Side-chain substitutions in a nanobody against a four helix bundle protein

The target is a four helix bundle protein from Bacteroidota: MNSARNFRKYKVWQDAVDFATLVYEVTSKLPWFEKKGLCDQLQRAAVSISSNIAEGSAKPSDVEFAHFLDHSIGSAFEVETQLLIAKNVKYLTPELYQELLFKLEEIEKQLHGLSNTLRKENS

The starting nanobody, numbered sequentially along its chain, is: QVQLQESGGGLVQPGSSLRLSCAASGFSFLIYFMHWVRQAPGKGPEWVSIILIFSNRINYATSVKGRFSISRDNPSKTLYLQMNSLRPEDSAVYYCARQFVFVPGSPSVESLDYRGQGTQVTVSS

This is the structural model for those sequences.
């Protein structure tokens, strides 16, 4: 059993929630016709990063938790791809894109680190 | 209501240090790049420094590089300017200004968004 986990104490969870909140603020400025297109996709993927951390923390084993962190990493790669598309079609300035990418890569590093720790302790 | 409140200025001797603060409220701090700009009496505004959202990119005017340090604290919505080795030519009213992150390139100092009254820095012997 996941005997002592509180997902609210993971820095990566807090960073991912803040990042998803920022994605909502940024996408609110995109063209209205993207509301159900690129905006919806970015928002869903960004929310999934933090949601998978929380869900994984409730799993009985560290290996199961690490598998959910892999899903968070997958969602982060999806966001990274969608941000690049947004930049290429001129919805984001290069400066804003680089700032979002910097934060997202920071979250990805934290996710990889936590996942590796969980696997080593139980492998 | 959007507010920027500068503080921390004063009268100091050459070689002294000061730390300026800019308290932001009424807007989403994270979607603005932040600048310091100064204006001496009878002169046009002079750009001093910029900091982007996550402090990963910073730039300074050549006249202050190596002496001034810009920083921002996103949770407290506060911008700072640490000024070291102050000189008489640094005397000015210092303003913080915001740049919406969707504004491309490097906007002119006159087109930045100013909301405060500034803080006076006077360096005299």
């Amino acid at each position: 059993m996941n005997s002592a986990r509180n997902f609210r104490k993971y820095k990566v969870w807090q960073d991912a929630v803040d990042f998803a909140t920022l994605v909502y603020e940024v996408t609110s400025k995109l063209p209205w016709f993207e509301k159900k297109g690129l905006c919806d996709q970015l928002q869903r993927a960004a929310v999934s990063i933090s949601s998978n951390i929380a869900e994984g923390s409730a799993k009985p084993s560290d290996v199961e938790f690490a598998h959910f962190l892999d899903h968070s990493i997958g969602s982060a790669f999806e966001v990274e791809t969608q941000l690049l598309i947004a930049k290429n079609v001129k919805y984001l300035t290069p400066e804003l894109y680089q700032e979002l990418l910097f934060k997202l890569e920071e979250i990805e590093k934290q996710l990889h680190g936590l996942s590796n720790t969980l696997r080593k302790e139980n492998s | 209501q959007v507010q920027l409140q500068e503080s921390g200025g004063g009268l100091v001797q050459p070689g002294s240090s000061l730390r300026l603060s800019c308290a932001a409220s009424g807007f989403s701090f994270l979607i603005y790049f932040m600048h310091w700009v100064r204006q001496a009496p009878g002169k046009g505004p002079e750009w001093v420094s910029i900091i982007l959202i996550f402090s990963n990119r910073i730039n300074y005017a050549t006249s202050v590089k190596g002496r001034f340090s810009i920083s921002r604290d996103n949770p407290s919505k506060t911008l700072y300017l640490q000024m070291n080795s102050l000189r008489p030519e640094d005397s000015a009213v210092y303003y913080c200004a915001r740049q919406f992150v969707f504004v491309p390139g490097s906007p002119s100092v006159e087109s930045l968004d100013y909301r405060g009254q500034g803080t006076q820095v006077t360096v005299s012997s």

Every structure and binding outcome here comes from prediction, and none has been measured.

Q: Suppose we can afford only candidates that improve predicted binding. Does changing the binder's isoleucine 53 to arginine qualify?

A: It doesn't; predicted binding falls sharply. In CDR2, Ile53 rests against target Glu99 and hydrogen-bonds to it through the backbone. Arginine might seem a natural partner for glutamate, but no reliable complex emerges, perhaps because the long, charged chain cannot fit. The starting design remains the template, our best design so far.

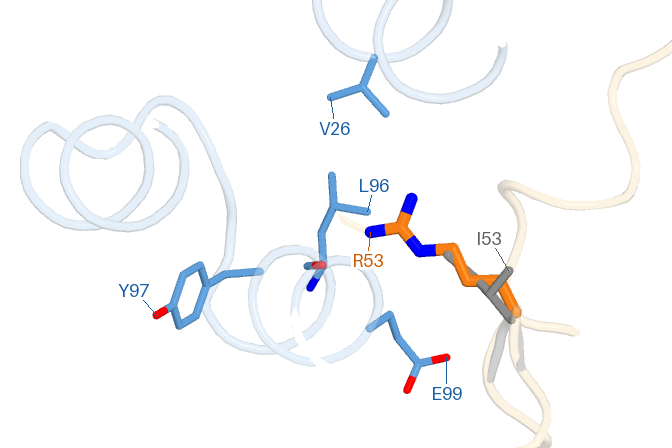
Isoleucine 53 to arginine, laid onto the template's pose, with the old side chain gray, the new one orange and target Val26, Leu96, Tyr97 and Glu99 blue. Dashes in these pictures mark polar contacts in a single prediction; only those that persist from model to model count as bonds in the text.

Q: True or false: with asparagine 56 to threonine, the binder is predicted to bind less well than the template.

A: False; it is predicted to bind about as well. This CDR2 residue keeps its contact with target Phe102, and threonine also touches and hydrogen-bonds to target Glu99. The new bond may only repay the cost of displacing water. Asn56 stays.

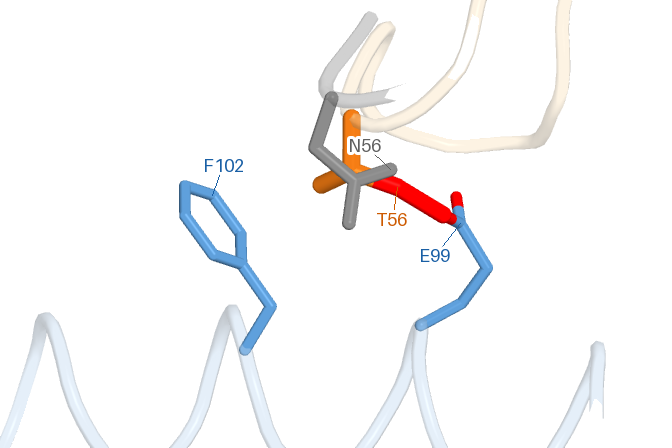
Asparagine 56 to threonine, beside target Glu99 and Phe102.

Q: Does changing the binder's phenylalanine 102 to isoleucine weaken or strengthen the modelled association?

A: It weakens it greatly. The CDR3 ring lies against target Val26, Lys29 and Leu96, whereas isoleucine yields no dependable binding arrangement. Being hydrophobic is apparently not enough here; size and shape probably matter too.

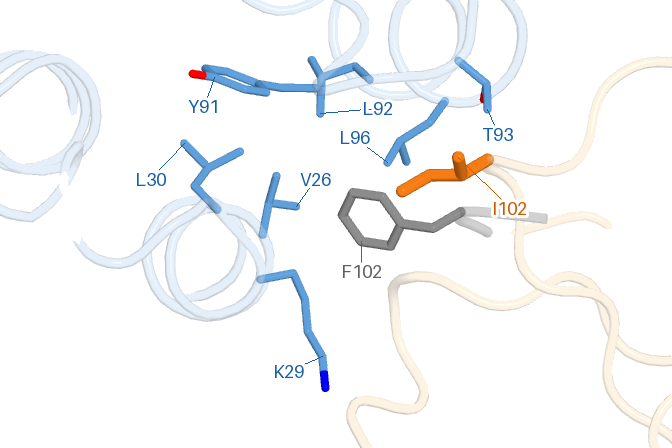
Phenylalanine 102 to isoleucine, with target Val26, Lys29, Leu92 and Leu96.

Q: Does leucine 52 to isoleucine do anything to predicted binding at all?

A: Yes, it weakens it severely. Leu52 in CDR2 leans on target Glu99, and with isoleucine the binder cannot be placed with confidence. Moving the side chain's branch closer to the backbone may disturb the loop.

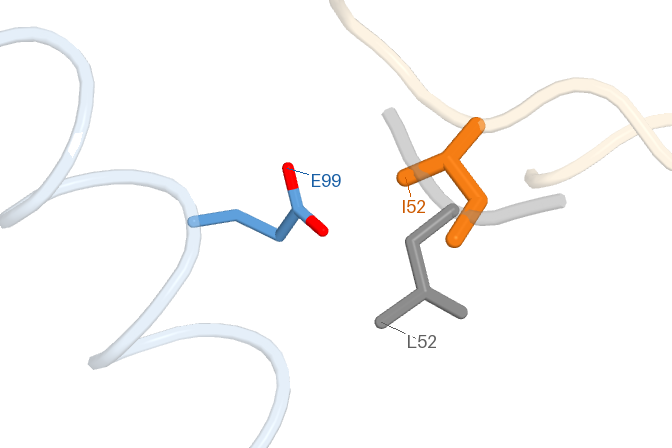
Leucine 52 to isoleucine, next to target Glu99.

Q: If only gains in predicted binding are worth paying for, does isoleucine 31 to leucine qualify?

A: It qualifies; predicted binding rises greatly. Ile31 in CDR1 only grazes target Leu22, Glu25 and Lys29, and leucine adds an equally light touch on target Val26. Its shape may suit this partly hydrophobic patch, though the contacts hardly explain so large a gain. Leu31 enters the template.

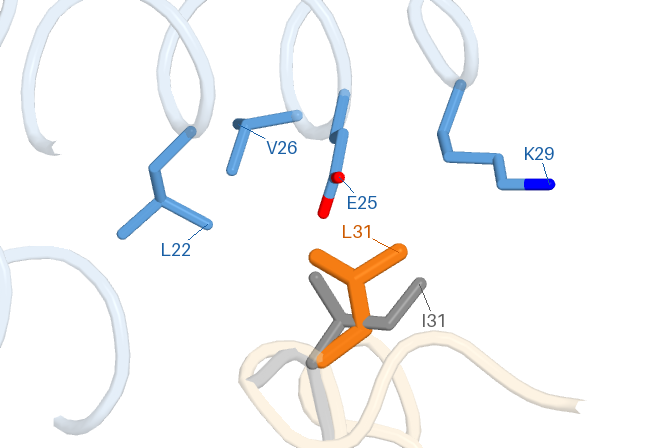
Isoleucine 31 to leucine, with target Leu22, Glu25, Val26 and Lys29.

Q: True or false: phenylalanine 33 to aspartate leaves predicted binding below the template's.

A: True, far below. Phe33 in CDR1 sits against target Glu95, while the aspartate candidate has no trustworthy placement. Losing the ring and bringing a negative charge toward a glutamate are both plausible causes.

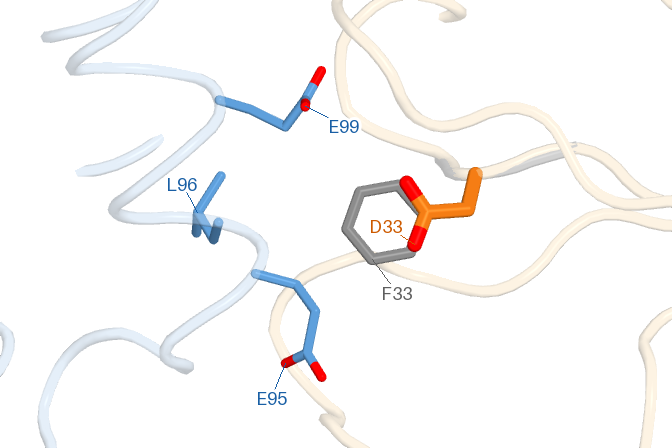
Phenylalanine 33 to aspartate, laid onto the template's pose near target Glu95, Leu96 and Glu99.

Q: Is serine 28 to arginine expected to weaken or strengthen the association?

A: To weaken it. In the template, Ser28 of CDR1 just brushes target Glu25; arginine presses against it and forms a salt bridge. The contacts alone don't explain the loss, though immobilizing a flexible, well-hydrated side chain can cost more than a salt bridge returns.

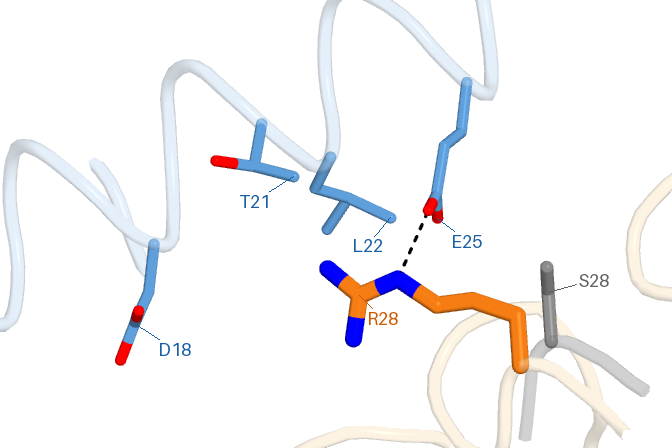
Serine 28 to arginine, with target Asp18, Thr21, Leu22 and Glu25.

Q: Does phenylalanine 54 to glutamine have any effect on computed binding?

A: Yes, it weakens it drastically. Phe54 in CDR2 nestles among target Leu22, Glu99, Phe102 and Lys103, and its backbone hydrogen-bonds to that glutamate. Glutamine gives no convincing complex, probably because a flexible polar chain cannot replace the ring's broad nonpolar surface.

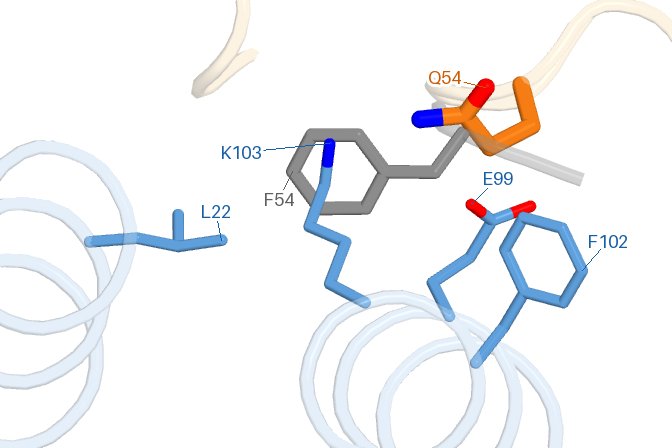
Phenylalanine 54 to glutamine, among target Leu22, Glu99, Phe102 and Lys103.

Q: On a budget reserved for improvements, does phenylalanine 33 to tryptophan qualify?

A: It doesn't; predicted binding goes down. Tryptophan keeps the contact with target Glu95 and adds a hydrogen bond to target Glu99, while binder Leu31 settles against target Val26 and Lys29. However, binder Phe54 loses its packing with target Phe102, and binder Val101 its backbone hydrogen bond to target Thr93. The larger ring seems to shift the interface at a net cost.

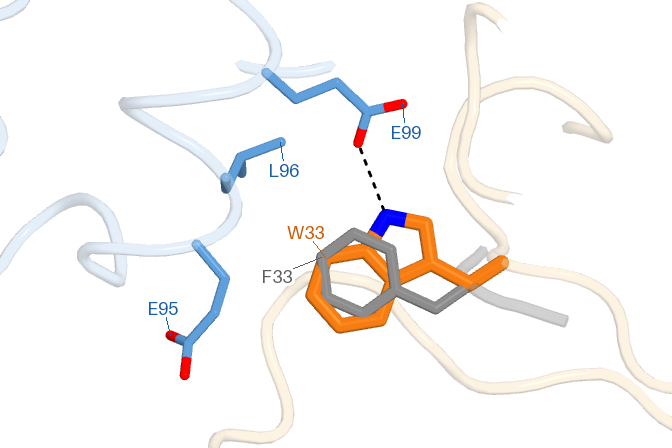
Phenylalanine 33 to tryptophan, beside target Glu95, Leu96 and Glu99.

Q: True or false: with serine 55 to tyrosine, the modelled binder no longer holds the target as well as the template does.

A: True; it is predicted to bind less well. Ser55 in CDR2 hydrogen-bonds to target Glu99 through both backbone and side chain, and touches target Phe102. Tyrosine only skims that glutamate. Elsewhere, binder Leu31 gains packing with target Val26, and binder Asn56 a hydrogen bond to target Glu99. But binder Ile53, Phe54 and Phe102 lose their packing with target Glu99, Phe102 and Val26, respectively, suggesting that the bulky ring displaces the loops.

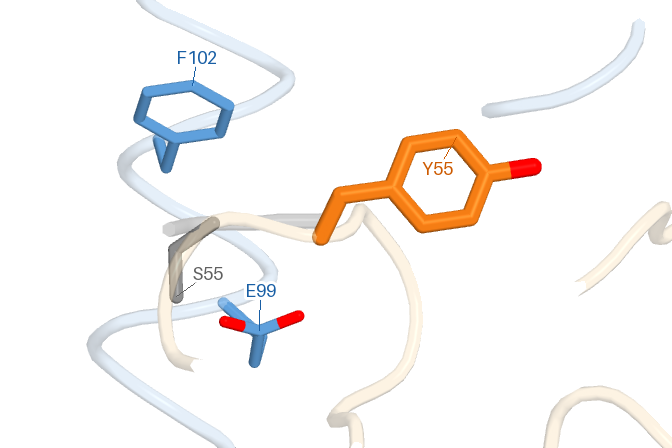
Serine 55 to tyrosine, near target Glu99 and Phe102.

Q: Does changing the binder's phenylalanine 102 to tyrosine weaken or strengthen the predicted association?

A: It weakens it greatly. Both rings contact target Lys29, Leu92 and Leu96, but tyrosine trades packing against target Val26 for a hydrogen bond to its backbone. Binder Leu31 gains packing with that valine, evidently without compensating. Burying a hydroxyl in such nonpolar surroundings is probably costly.

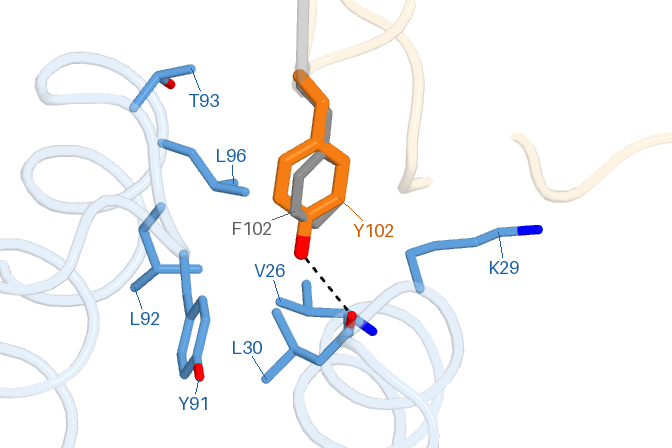
Phenylalanine 102 to tyrosine, among target Val26, Lys29, Leu92 and Leu96.

Q: Does changing the binder's leucine 30 to tyrosine make any difference?

A: Yes, predicted binding is much weaker. Either side chain at this CDR1 position rests on target Leu22, so the contacts leave the loss unexplained.

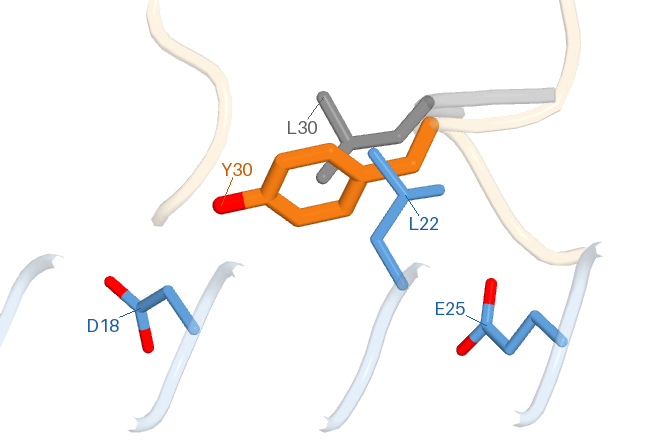
Leucine 30 to tyrosine, with target Asp18, Leu22 and Glu25.

Q: We can fund only stronger predicted binders. Does changing the binder's phenylalanine 102 to serine make the cut?

A: It doesn't; predicted binding plunges. Serine is likely too small and polar to replace a ring spanning target Val26, Lys29, Leu92 and Leu96, and the binder's position becomes uncertain. Together with isoleucine and tyrosine, it points to a site that prefers a wholly nonpolar ring.

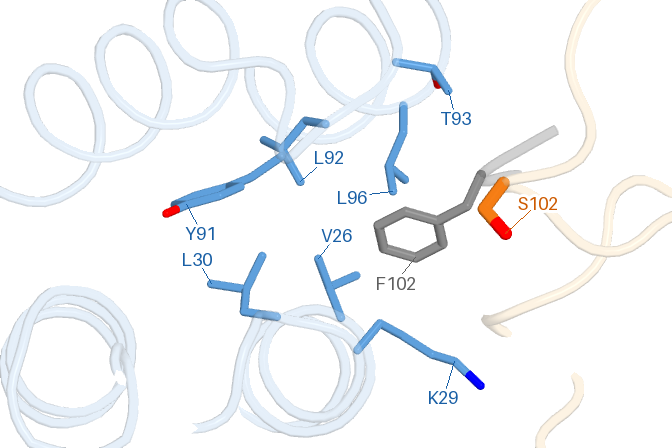
Phenylalanine 102 to serine, with target Val26, Lys29, Leu92 and Leu96.

Q: True or false: leucine 31 to lysine is expected to bind less well than the template.

A: True, much less well. Leu31 lightly touches target Leu22, Glu25, Val26 and Lys29, and lysine produces no credible complex. Despite the nearby glutamate, its charge may sit poorly beside two hydrophobic residues and another lysine.

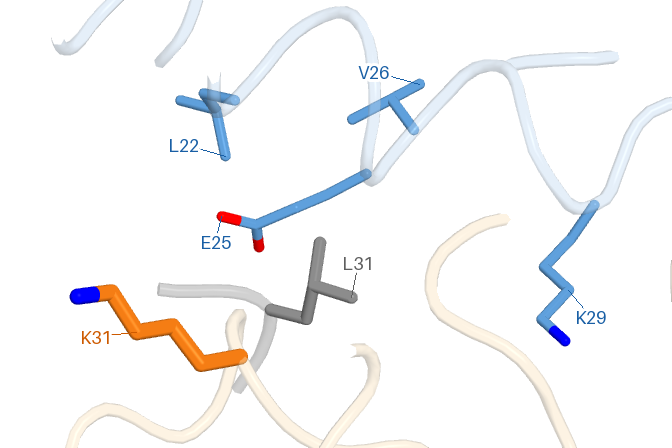
Leucine 31 to lysine, near target Leu22, Glu25, Val26 and Lys29.

Q: Does valine 101 to histidine weaken or strengthen the computed association?

A: It weakens it severely. Val101 in CDR3 lies against target Leu96 and hydrogen-bonds through its backbone to target Thr93. Histidine leaves the binding geometry unresolved, perhaps because a larger, more polar ring cannot occupy the same spot.

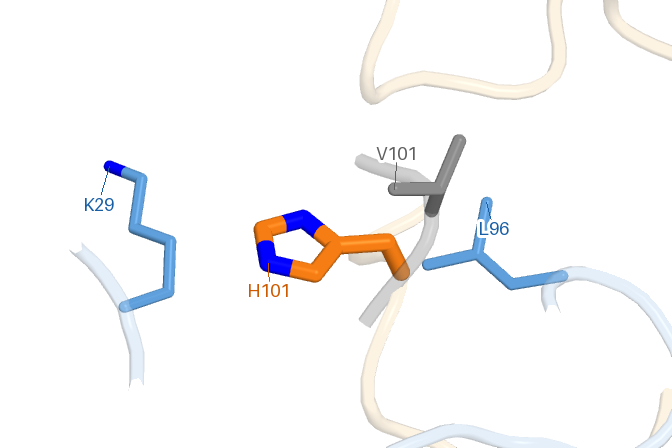
Valine 101 to histidine, beside target Lys29 and Leu96.

Q: Does glycine 105 to proline do anything to predicted binding?

A: Yes, it strengthens it. Gly105 in CDR3 has no consistent contact with the target, whereas proline rests against target Glu95. Binder Arg57 gains a hydrogen bond to target Gln98, and binder Pro104 meets target Thr93. In exchange, binder Phe33 loses its packing with target Glu95, and binder Val101 its backbone bond to target Thr93. Proline may help by both adding surface and stiffening the loop. Pro105 joins Leu31 in the template.

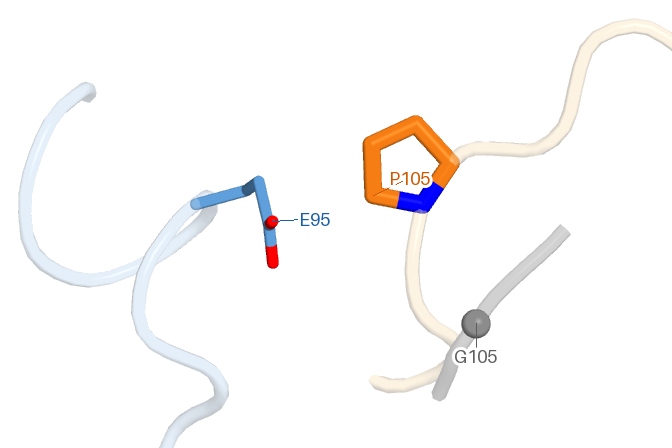
Glycine 105 to proline beside target Glu95, with the old binder laid onto the new pose.

Q: With money only for improvements, does phenylalanine 33 to tyrosine qualify?

A: It qualifies; predicted binding goes up. In this template Phe33 makes no lasting target contact, while tyrosine hydrogen-bonds to the backbone of target Leu96. It plausibly supplies that link without aspartate's charge or tryptophan's bulk. Tyr33 is carried forward.

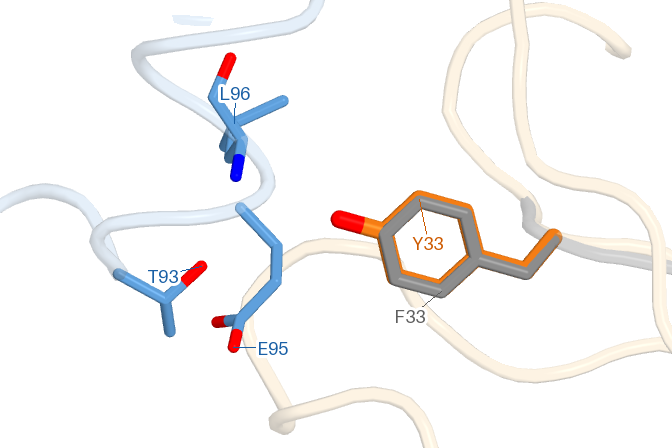
Phenylalanine 33 to tyrosine, with target Thr93, Glu95 and Leu96.

The best design of the series combines isoleucine 31 to leucine, glycine 105 to proline and phenylalanine 33 to tyrosine. Its interface is modelled with confidence, and it is predicted to bind far better than the start: QVQLQESGGGLVQPGSSLRLSCAASGFSFLLYYMHWVRQAPGKGPEWVSIILIFSNRINYATSVKGRFSISRDNPSKTLYLQMNSLRPEDSAVYYCARQFVFVPPSPSVESLDYRGQGTQVTVSS

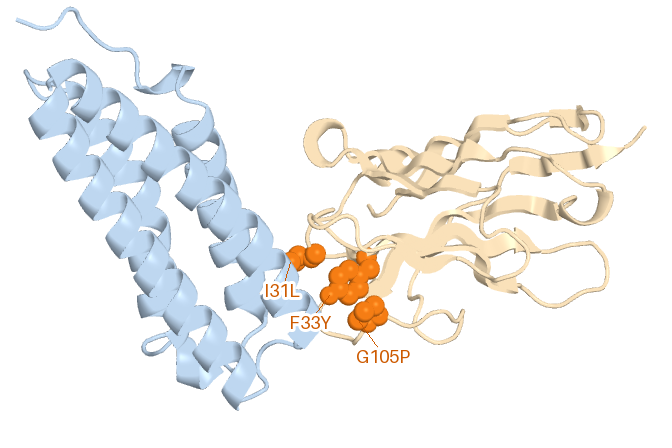
The whole final complex, with the target pale blue, the binder pale orange and the side chains that differ from the start as orange spheres.

What, then, does this target want from a binder? The predictions favor two phenylalanine anchors: binder Phe54 among target Leu22, Glu99, Phe102 and Lys103, and binder Phe102 against target Val26, Lys29, Leu30, Leu92 and Leu96. Around target Glu99, they favor binder Leu52, Ile53 and a small Ser55, with the CDR2 backbone supplying hydrogen bonds. Elsewhere in the binder they favor leucines at 30 and 31, a compact valine at 101, proline at 105 and, at least alongside that proline, tyrosine at 33.

They disfavor the charges tried at binder positions 28, 31, 33 and 53, bulky rings at 30, 55 and 101, tryptophan at 33, and every tested replacement of an anchor. In these models, even exchanging leucine and isoleucine can matter greatly, while an added hydrogen bond or salt bridge is no guarantee of stronger predicted binding.